Scientist: The target is HypA, a hydrogenase maturation factor from Eubacteriales, and the site spans a helical face and neighbouring strands. The binder is a nanobody, numbered sequentially rather than by an antibody scheme.

Target sequence: MHEMGIVLNMIETVEQIAAENHAEKIGSLVLQIGELSTAIPVYMKECFDMAKEQTILEDAELIIEIIPGNGVCQDCGKVYNIVKSNAKCPRCGSRIWECISGRELLIKEIGVYEA

Starting nanobody: DVQLVESGGGLVQAGGSLRVSCAASGRTSNINSMGWFRQAPGKEREFVAAIYLPGGTTYYADSVKGRFTISRDSAKNTVYLQMNSLKPEDTAVYYCAALVAGSDPGPGLPLLRLYWGQGTQVTVSS

This is the structural model for those sequences.
């Protein structure tokens, strides 16, 4: 399960950060997911809700922020949103592009309780 | 906001050593910890090492203990990762991360914000 593996890795990372910063409980987690990533937000939420039980994240809310998927046209250099354009350059019609954003899968913020 | 710039990556032979650095700039007064993550092609980003700046306590992933050492300068704005006895499986993009205490979020929950650098490539050839 692709999303469960990602979620388990994310929980391990948050637990490590919490230990380093002397946090005993996490109340919220903000995750940035690019719209060109393979991670599906609804599946990420479902996997998180299952995997957080009996961890320091047990009571945490997962908040997902979507990052726009932008690319640069390799034929004319225009920067454009890949999803909105259906991967076709609005200036020259090229379908050859290089990703500049939207493949992110990053922890942005962690809301902590102090005991 | 905080900006992180990694440097020092490169190509090294197995068994060799390499030192990478991360300089923090911007609003650096509230940085609680700095550290390193790495991401090999086709894998998830994984923890490598961190230093908790107030007390200087260091943390390491099991896969790098005894081989890697994280340290900081006295100003707490630059951290280093000394990588010894390098193996091909250490090949990855190494990302600096900084955990910054944010403004007070109100009753009960201090906010910690995670900043990431752009990464530096480390390639270990056999």
């Amino acid at each position: 399960m692709h999303e469960m593996g990602i979620v388990l890795n994310m929980i391990e990372t948050v637990e490590q950060i919490a230990a380093e910063n002397h946090a005993e409980k996490i109340g919220s987690l903000v995750l940035q997911i690019g719209e060109l990533s393979t991670a599906i937000p609804v599946y990420m939420k479902e996997c998180f809700d299952m995997a957080k039980e009996q961890t320091i994240l047990e009571d945490a809310e997962l908040i997902i922020e979507i990052i726009p998927g932008n690319g640069v046209c390799q034929d004319c250099g225009k920067v454009y949103n890949i999803v909105k354009s259906n991967a076709k350059c609005p200036r020259c019609g090229s379908r050859i592009w290089e990703c500049i954003s939207g493949r992110e899968l990053l922890i942005k913020e962690i809301g902590v309780y102090e005991a | 906001d905080v900006q992180l710039v990694e440097s020092g990556g490169g190509l090294v032979q197995a068994g060799g050593s390499l030192r990478v650095s991360c300089a923090a700039s911007g609003r650096t007064s509230n940085i609680n910890s700095m550290g390193w993550f790495r991401q090999a092609p086709g894998k998830e980003r994984e923890f490598v090492a961190a230093i908790y700046l107030p007390g200087g306590t260091t943390y390491y992933a099991d896969s790098v203990k005894g081989r890697f050492t994280i340290s900081r300068d006295s100003a707490k704005n630059t951290v280093y990762l000394q990588m010894n006895s390098l193996k091909p499986e250490d090949t990855a993009v190494y990302y600096c991360a900084a955990l910054v205490a944010g403004s007070d979020p109100g009753p009960g929950l201090p906010l910690l914000r995670l900043y990431w650098g752009q990464g530096t490539q480390v390639t270990v050839s056999s």

Colleague: Every structure and binding outcome here is computed, not measured. Each candidate is compared with the parent, the best design so far. Residues are the binder's unless labelled as the target's.

Scientist: In CDR2, Ala50 grazes target Glu20, and Tyr52 rests against target Glu20, Asn21 and His22. In CDR3, Leu109 covers target Gly27 and Gly111 through Tyr113, and Leu111 meets target Glu109. Summarise the consequence of p.Ala50Thr + p.Tyr52Gly + p.Leu109Gln + p.Leu111Met.

Colleague: Reduced predicted binding. No reliable pose emerges, so blaming the lost aromatic ring or leucine packing is only inference.

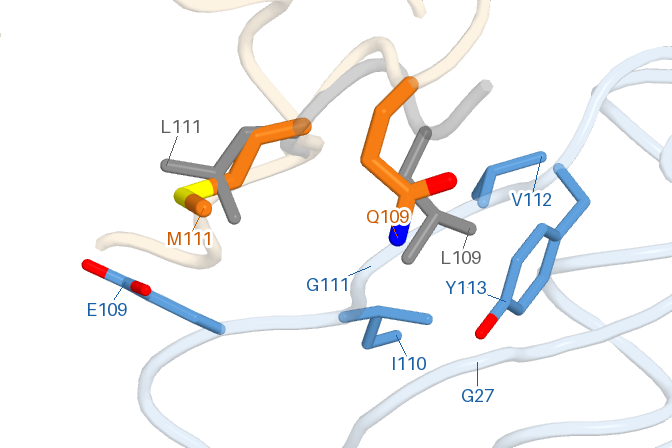
The p.Leu109Gln + p.Leu111Met substitutions near target Gly27 and Glu109 through Tyr113, with old side chains gray, new ones orange and target residues blue. Throughout, dashed lines are the polar contacts of just the one model drawn; the description keeps to bonds found in a majority of the models.

Scientist: Ser33 in CDR1 brushes target Glu20 and Asn21, where Ala50 and Tyr52 also converge. True or false: p.Ser33Lys + p.Ala50Ile + p.Tyr52Leu strengthens binding.

Colleague: False; predicted binding weakens, and the placement is uncertain. Larger residues at 33 and 50 may crowd the target helix, or leucine may replace the ring poorly.

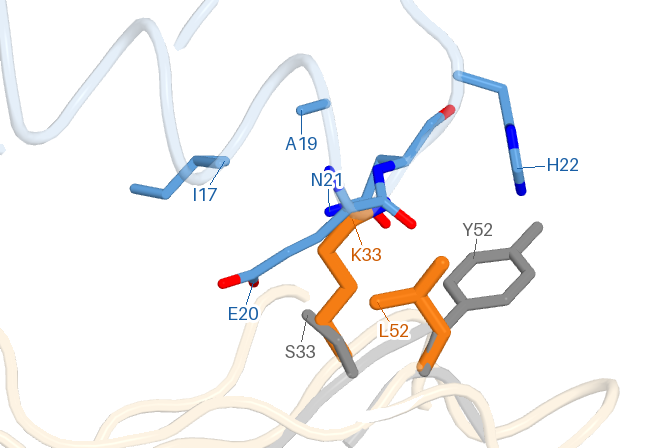
The p.Ser33Lys + p.Tyr52Leu substitutions, overlaid on the parent's pose near target Glu20, Asn21 and His22.

Scientist: Take those three helix-facing positions and Leu109, which lies against the target strands. Is p.Ser33Thr + p.Ala50Val + p.Tyr52His + p.Leu109Ile a gain or a loss?

Colleague: A predicted loss, with no dependable contacts to read. Three new side chains branch close to the backbone, which might fit awkwardly.

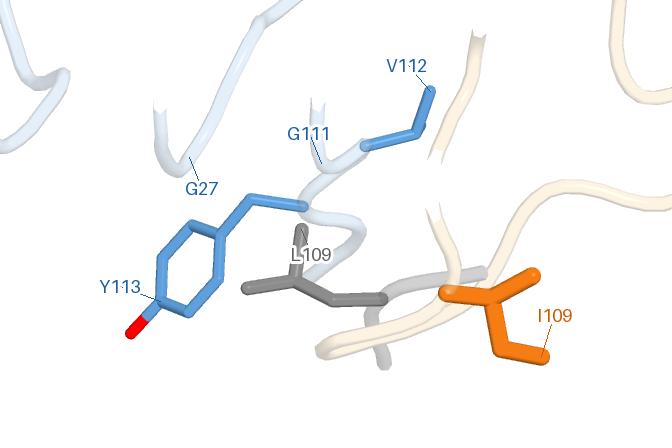
The p.Leu109Ile substitution beside target Gly27, Gly111, Val112 and Tyr113.

Scientist: Leu112 pairs backbones with target Ile110 and touches target Val112. Arg113 meets target Glu109, close to the similarly positive target Lys108. Imagine p.Leu112His + p.Arg113Leu: how does affinity compare?

Colleague: Modelled affinity is lower, and the pose is unresolved. Any relief of charge repulsion may be outweighed by putting polar histidine against a hydrophobic surface.

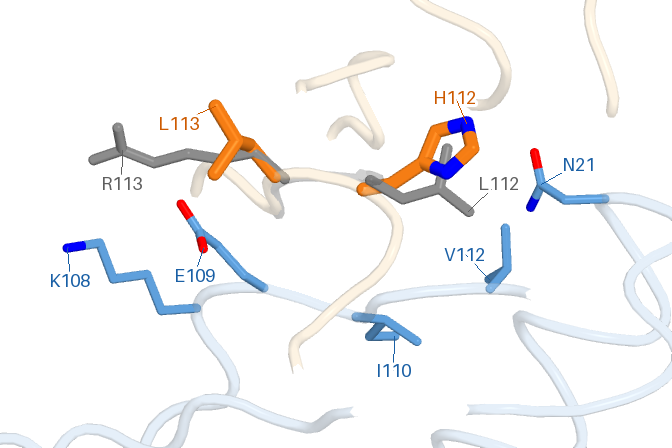
The p.Leu112His + p.Arg113Leu substitutions, overlaid on the parent's pose near target Lys108, Glu109, Ile110 and Val112.

Scientist: Asn32 in CDR1 skims target Asn21, and Thr57 in CDR2 has no lasting contact. Pro110 pairs backbones with target Val112 and leans on target Glu114. Will p.Asn32Met + p.Thr57Ser + p.Pro110Lys bind worse?

Colleague: No, it is predicted to bind far better, and it replaces the starting design as parent. Lys110 keeps the backbone hydrogen bond and forms a salt bridge with target Glu114, while Arg113 shifts its packing to target Lys108. Met32 and Ser57 add no contacts, so lysine is the plausible contributor, though its effect isn't isolated.

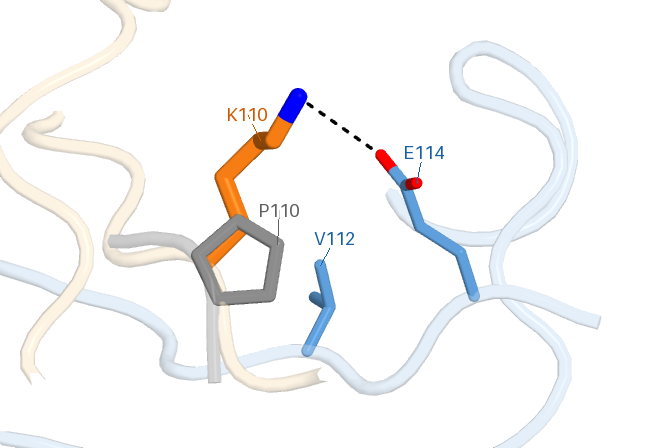
The p.Pro110Lys substitution beside target Val112 and Glu114.

Scientist: Tyr59 in CDR2 presses against target Glu20, which Ala50 grazes. Leu112 and Arg113 line the target strand. Is p.Ala50Gly + p.Tyr59Arg + p.Leu112Asn + p.Arg113Lys expected to increase affinity?

Colleague: No; a large decrease is expected, without a trustworthy pose. Giving up aromatic and hydrophobic packing together may loosen both parts of the interface.

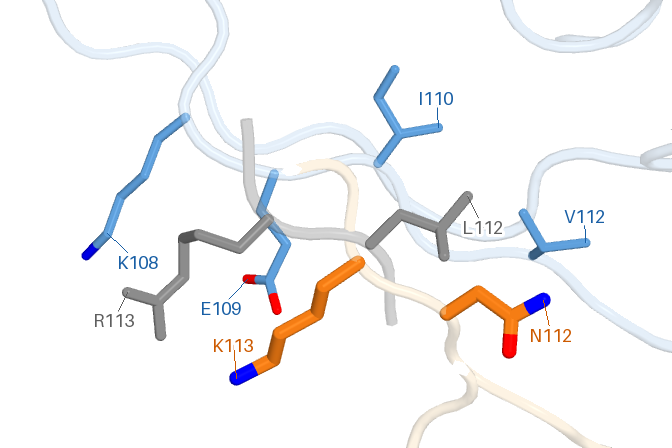
The p.Leu112Asn + p.Arg113Lys substitutions near target Lys108, Glu109, Ile110 and Val112.

Scientist: In CDR3, Leu99 contacts target Ile17, and Leu111 contacts target Glu109. Summarise the effect of p.Leu99Ile + p.Leu111Ala.

Colleague: Enhanced predicted binding, making this the parent. Both contacts persist, Leu114 reaches target Ile17, and Ala50 settles against target Glu20. Against that, Leu109 leaves target Gly111, and Asp104 approaches the likewise negative target Glu114. The reshaped loop may sit better against the helix.

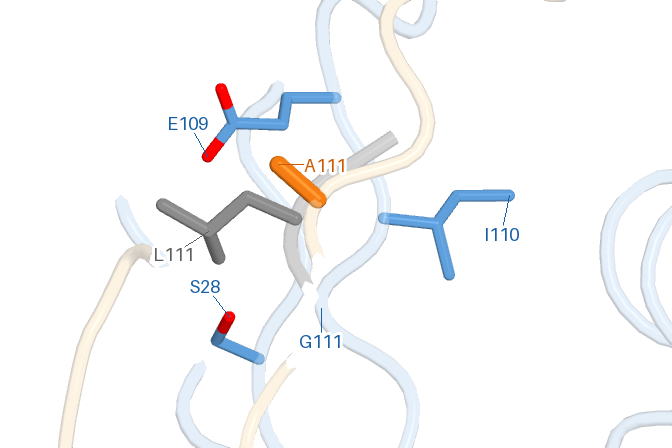
The p.Leu111Ala substitution near target Ser28, Glu109, Ile110 and Gly111.

Scientist: Tyr52 still covers the target helix's end, and Leu112 now touches target Asn21 and Val112. True or false: p.Tyr52Asn + p.Leu112Ser strengthens binding.

Colleague: False; predicted binding is much weaker, with no convincing arrangement. Small polar side chains probably cannot fill the space these residues occupy.

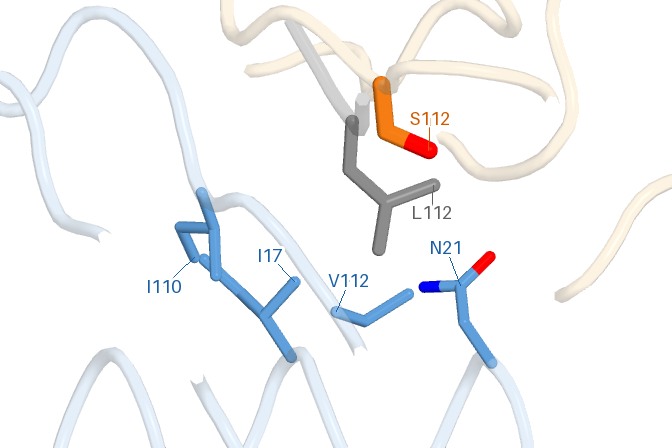
The p.Leu112Ser substitution, overlaid on the parent's pose near target Ile17, Asn21, Ile110 and Val112.

Scientist: Asn30, Pro54 and Gly102, one in each CDR, make no persistent target contact. Is p.Asn30Ser + p.Pro54Gly + p.Gly102Ser a gain or a loss?

Colleague: A computed loss. The replacements also lack stable contacts, but Tyr52 loses target His22, Leu114 loses target Ile17, and Arg113's charge nears target Lys108. Altered loop shape might be responsible.

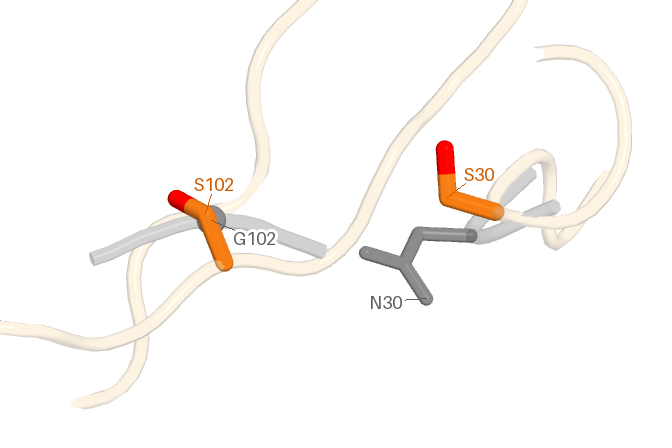
The p.Asn30Ser + p.Gly102Ser substitutions, with no target residue close enough to draw.

Scientist: Gly108 in CDR3 skims target Val112 through Glu114, while Leu112 sits against target Asn21 and Val112. Imagine p.Gly108Ala + p.Leu112Phe: how does affinity compare?

Colleague: Predicted affinity is lower than the parent's. Both positions keep their contacts, and Ser33 gains a hydrogen bond to target Asn21, so the contacts don't explain the decline.

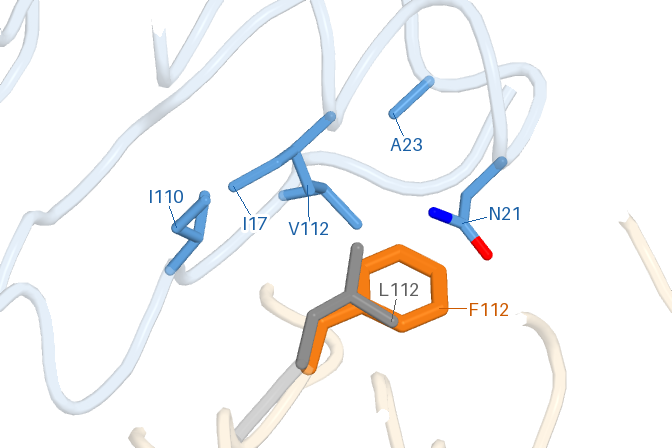
The p.Leu112Phe substitution among target Ile17, Asn21, Ile110 and Val112.

Scientist: Arg113 lies along target Lys108 and forms a salt bridge with target Glu109. Leu114 touches target Ile17, Ile107, Lys108 and Ile110. Will p.Arg113Ser + p.Leu114Met bind worse?

Colleague: Yes, as modelled. Ser113 loses the salt bridge. Met114 keeps a backbone bond to target Lys108 but stops packing against it and target Ile110. Either loss could matter.

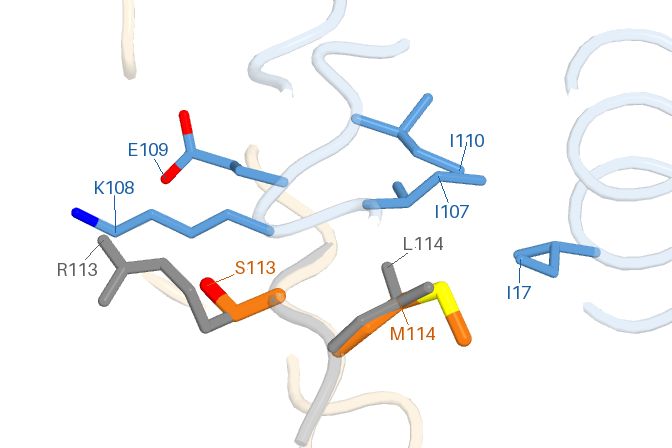
The p.Arg113Ser + p.Leu114Met substitutions near target Ile17 and Ile107 through Ile110.

Scientist: Ser33 hydrogen-bonds to target Glu20, Leu109 contacts target Val112 and Tyr113, and Lys110 rests against target Val112 and Glu114. Is p.Ser33Asn + p.Leu109Tyr + p.Lys110Phe expected to increase affinity?

Colleague: No; a decrease is expected. Yet Asn33 adds a hydrogen bond to target Asn21, Tyr109 adds one to target Ser28, and Phe110 keeps lysine's contacts. Removing positive charge near target Glu114 may outweigh these, as may Ala50's lost packing with target Glu20.

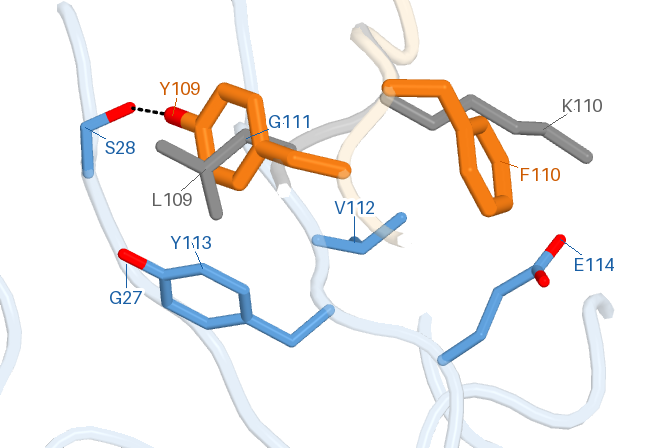
The p.Leu109Tyr + p.Lys110Phe substitutions near target Ser28 and Gly111 through Glu114.

Scientist: Ser33 and Leu109 have those same partners, Ala111 meets target Glu109, and Leu112 spans target Asn21 and Val112. Summarise p.Ser33Gly + p.Leu109Tyr + p.Ala111Gly + p.Leu112Val.

Colleague: Greatly reduced predicted binding, with no settled pose. Glycine may make the strand-pairing segment too flexible, and valine may fall short of leucine's reach.

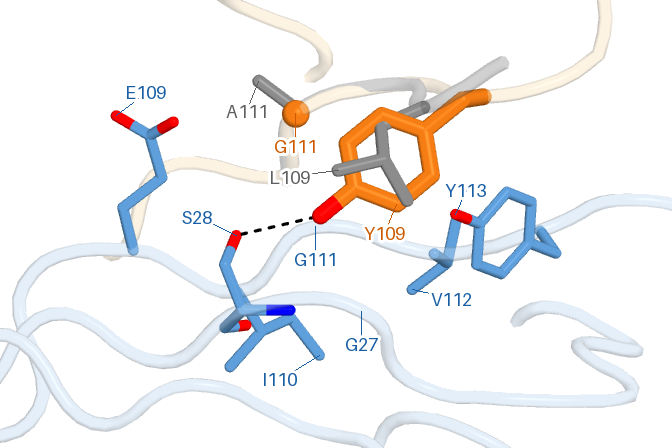
The p.Leu109Tyr + p.Ala111Gly substitutions near target Gly27, Ser28 and Glu109 through Tyr113.

Scientist: Tyr52 and Tyr59 share target Glu20, Ile99 meets target Ile17, and Leu109 covers target Val112 and Tyr113. True or false: p.Tyr52Leu + p.Tyr59Ala + p.Ile99Leu + p.Leu109Gln strengthens binding.

Colleague: False; modelled binding falls sharply. Leu99 retains its contact, but Leu52 and Ala59 scarcely reach the helix, Gln109 loses target Val112, and Leu114 packs less extensively. Removing both rings probably contributes.

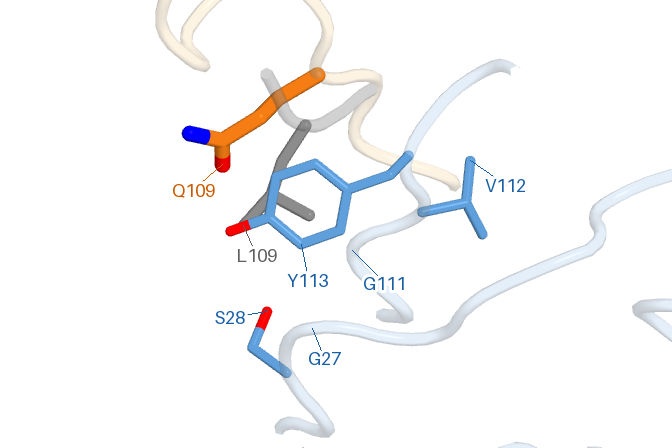
The p.Leu109Gln substitution near target Gly27, Ser28, Val112 and Tyr113.

Scientist: Asn30 in CDR1, Leu53 and Pro54 in CDR2, and Val100 in CDR3 lack stable target contacts. Is p.Asn30Ser + p.Leu53Ser + p.Pro54Gly + p.Val100Thr a gain or a loss?

Colleague: A predicted gain, so it becomes the parent. The effect looks indirect: none of the replacements engages the target, but Tyr52 now hydrogen-bonds to target Glu20 and Asn21 while leaving target His22. Ser30 and Gly54 also appear in an earlier losing candidate, so the difference points to Ser53, Thr100 or keeping Gly102.

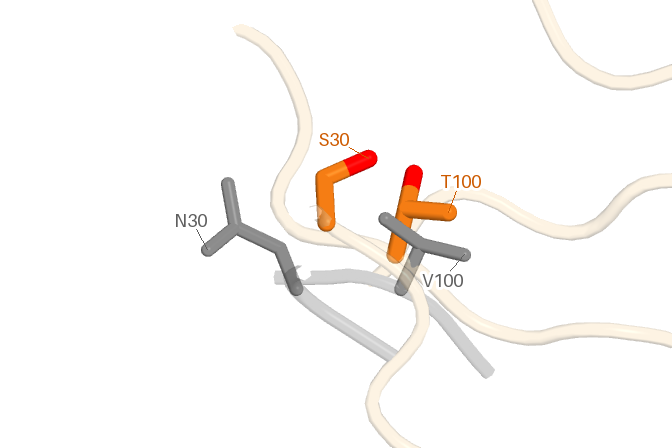
The p.Asn30Ser + p.Val100Thr substitutions, with no target residue close enough to draw.

Scientist: Tyr59 still rests against target Glu20, and Leu109 against target Val112 and Tyr113. Imagine p.Tyr59Lys + p.Leu109Trp: how does affinity compare?

Colleague: Predicted affinity is far lower. Trp109 extends onto target Gly27 and Gly111, and Lys110 regains its salt bridge. However, Lys59 touches target Glu20 without forming one, and Tyr52 loses target Asn21. A disturbed hold on the helix may outweigh the added contacts.

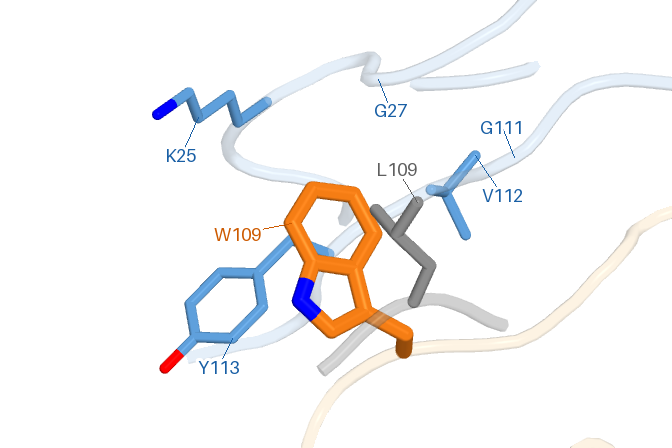
The p.Leu109Trp substitution near target Lys25, Gly27 and Gly111 through Tyr113.

Scientist: Which design is best overall?

Colleague: The one carrying p.Asn30Ser + p.Asn32Met + p.Leu53Ser + p.Pro54Gly + p.Thr57Ser + p.Leu99Ile + p.Val100Thr + p.Pro110Lys + p.Leu111Ala. It has a confidently modelled interface and is predicted to bind far better than the start.

Its sequence: DVQLVESGGGLVQAGGSLRVSCAASGRTSSIMSMGWFRQAPGKEREFVAAIYSGGGSTYYADSVKGRFTISRDSAKNTVYLQMNSLKPEDTAVYYCAAITAGSDPGPGLKALRLYWGQGTQVTVSS

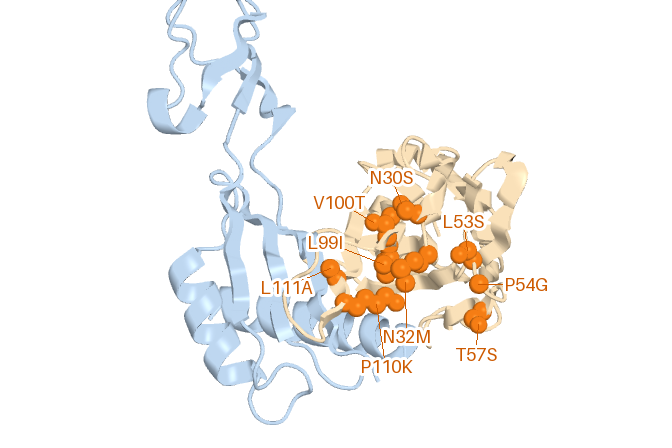
The whole final complex, with the target pale blue, the binder pale orange and side chains that differ from the start as orange spheres.

Scientist: What does this target want from a binder?

Colleague: The predictions favor a CDR3 that pairs with the target strand, through backbone bonds from Gly108, Lys110, Leu112 and Leu114 to target Glu114, Val112, Ile110 and Lys108 respectively. They favor leucines at 109, 112 and 114, long positive side chains at 110 and 113, and a small alanine at 111.

Against the helix, they favor tyrosines at 52 and 59 around target Glu20, and hydrophobic Ile99 on target Ile17. Framework residues Phe37, Phe47 and Trp116, never varied, cover target Thr13, Gln16 and Leu106.

Because the substitutions come in groups, individual preferences remain inferences. Still, the predictions argue against replacing either tyrosine, making 109 or 112 polar or aromatic, or adding bulk merely to gain contacts.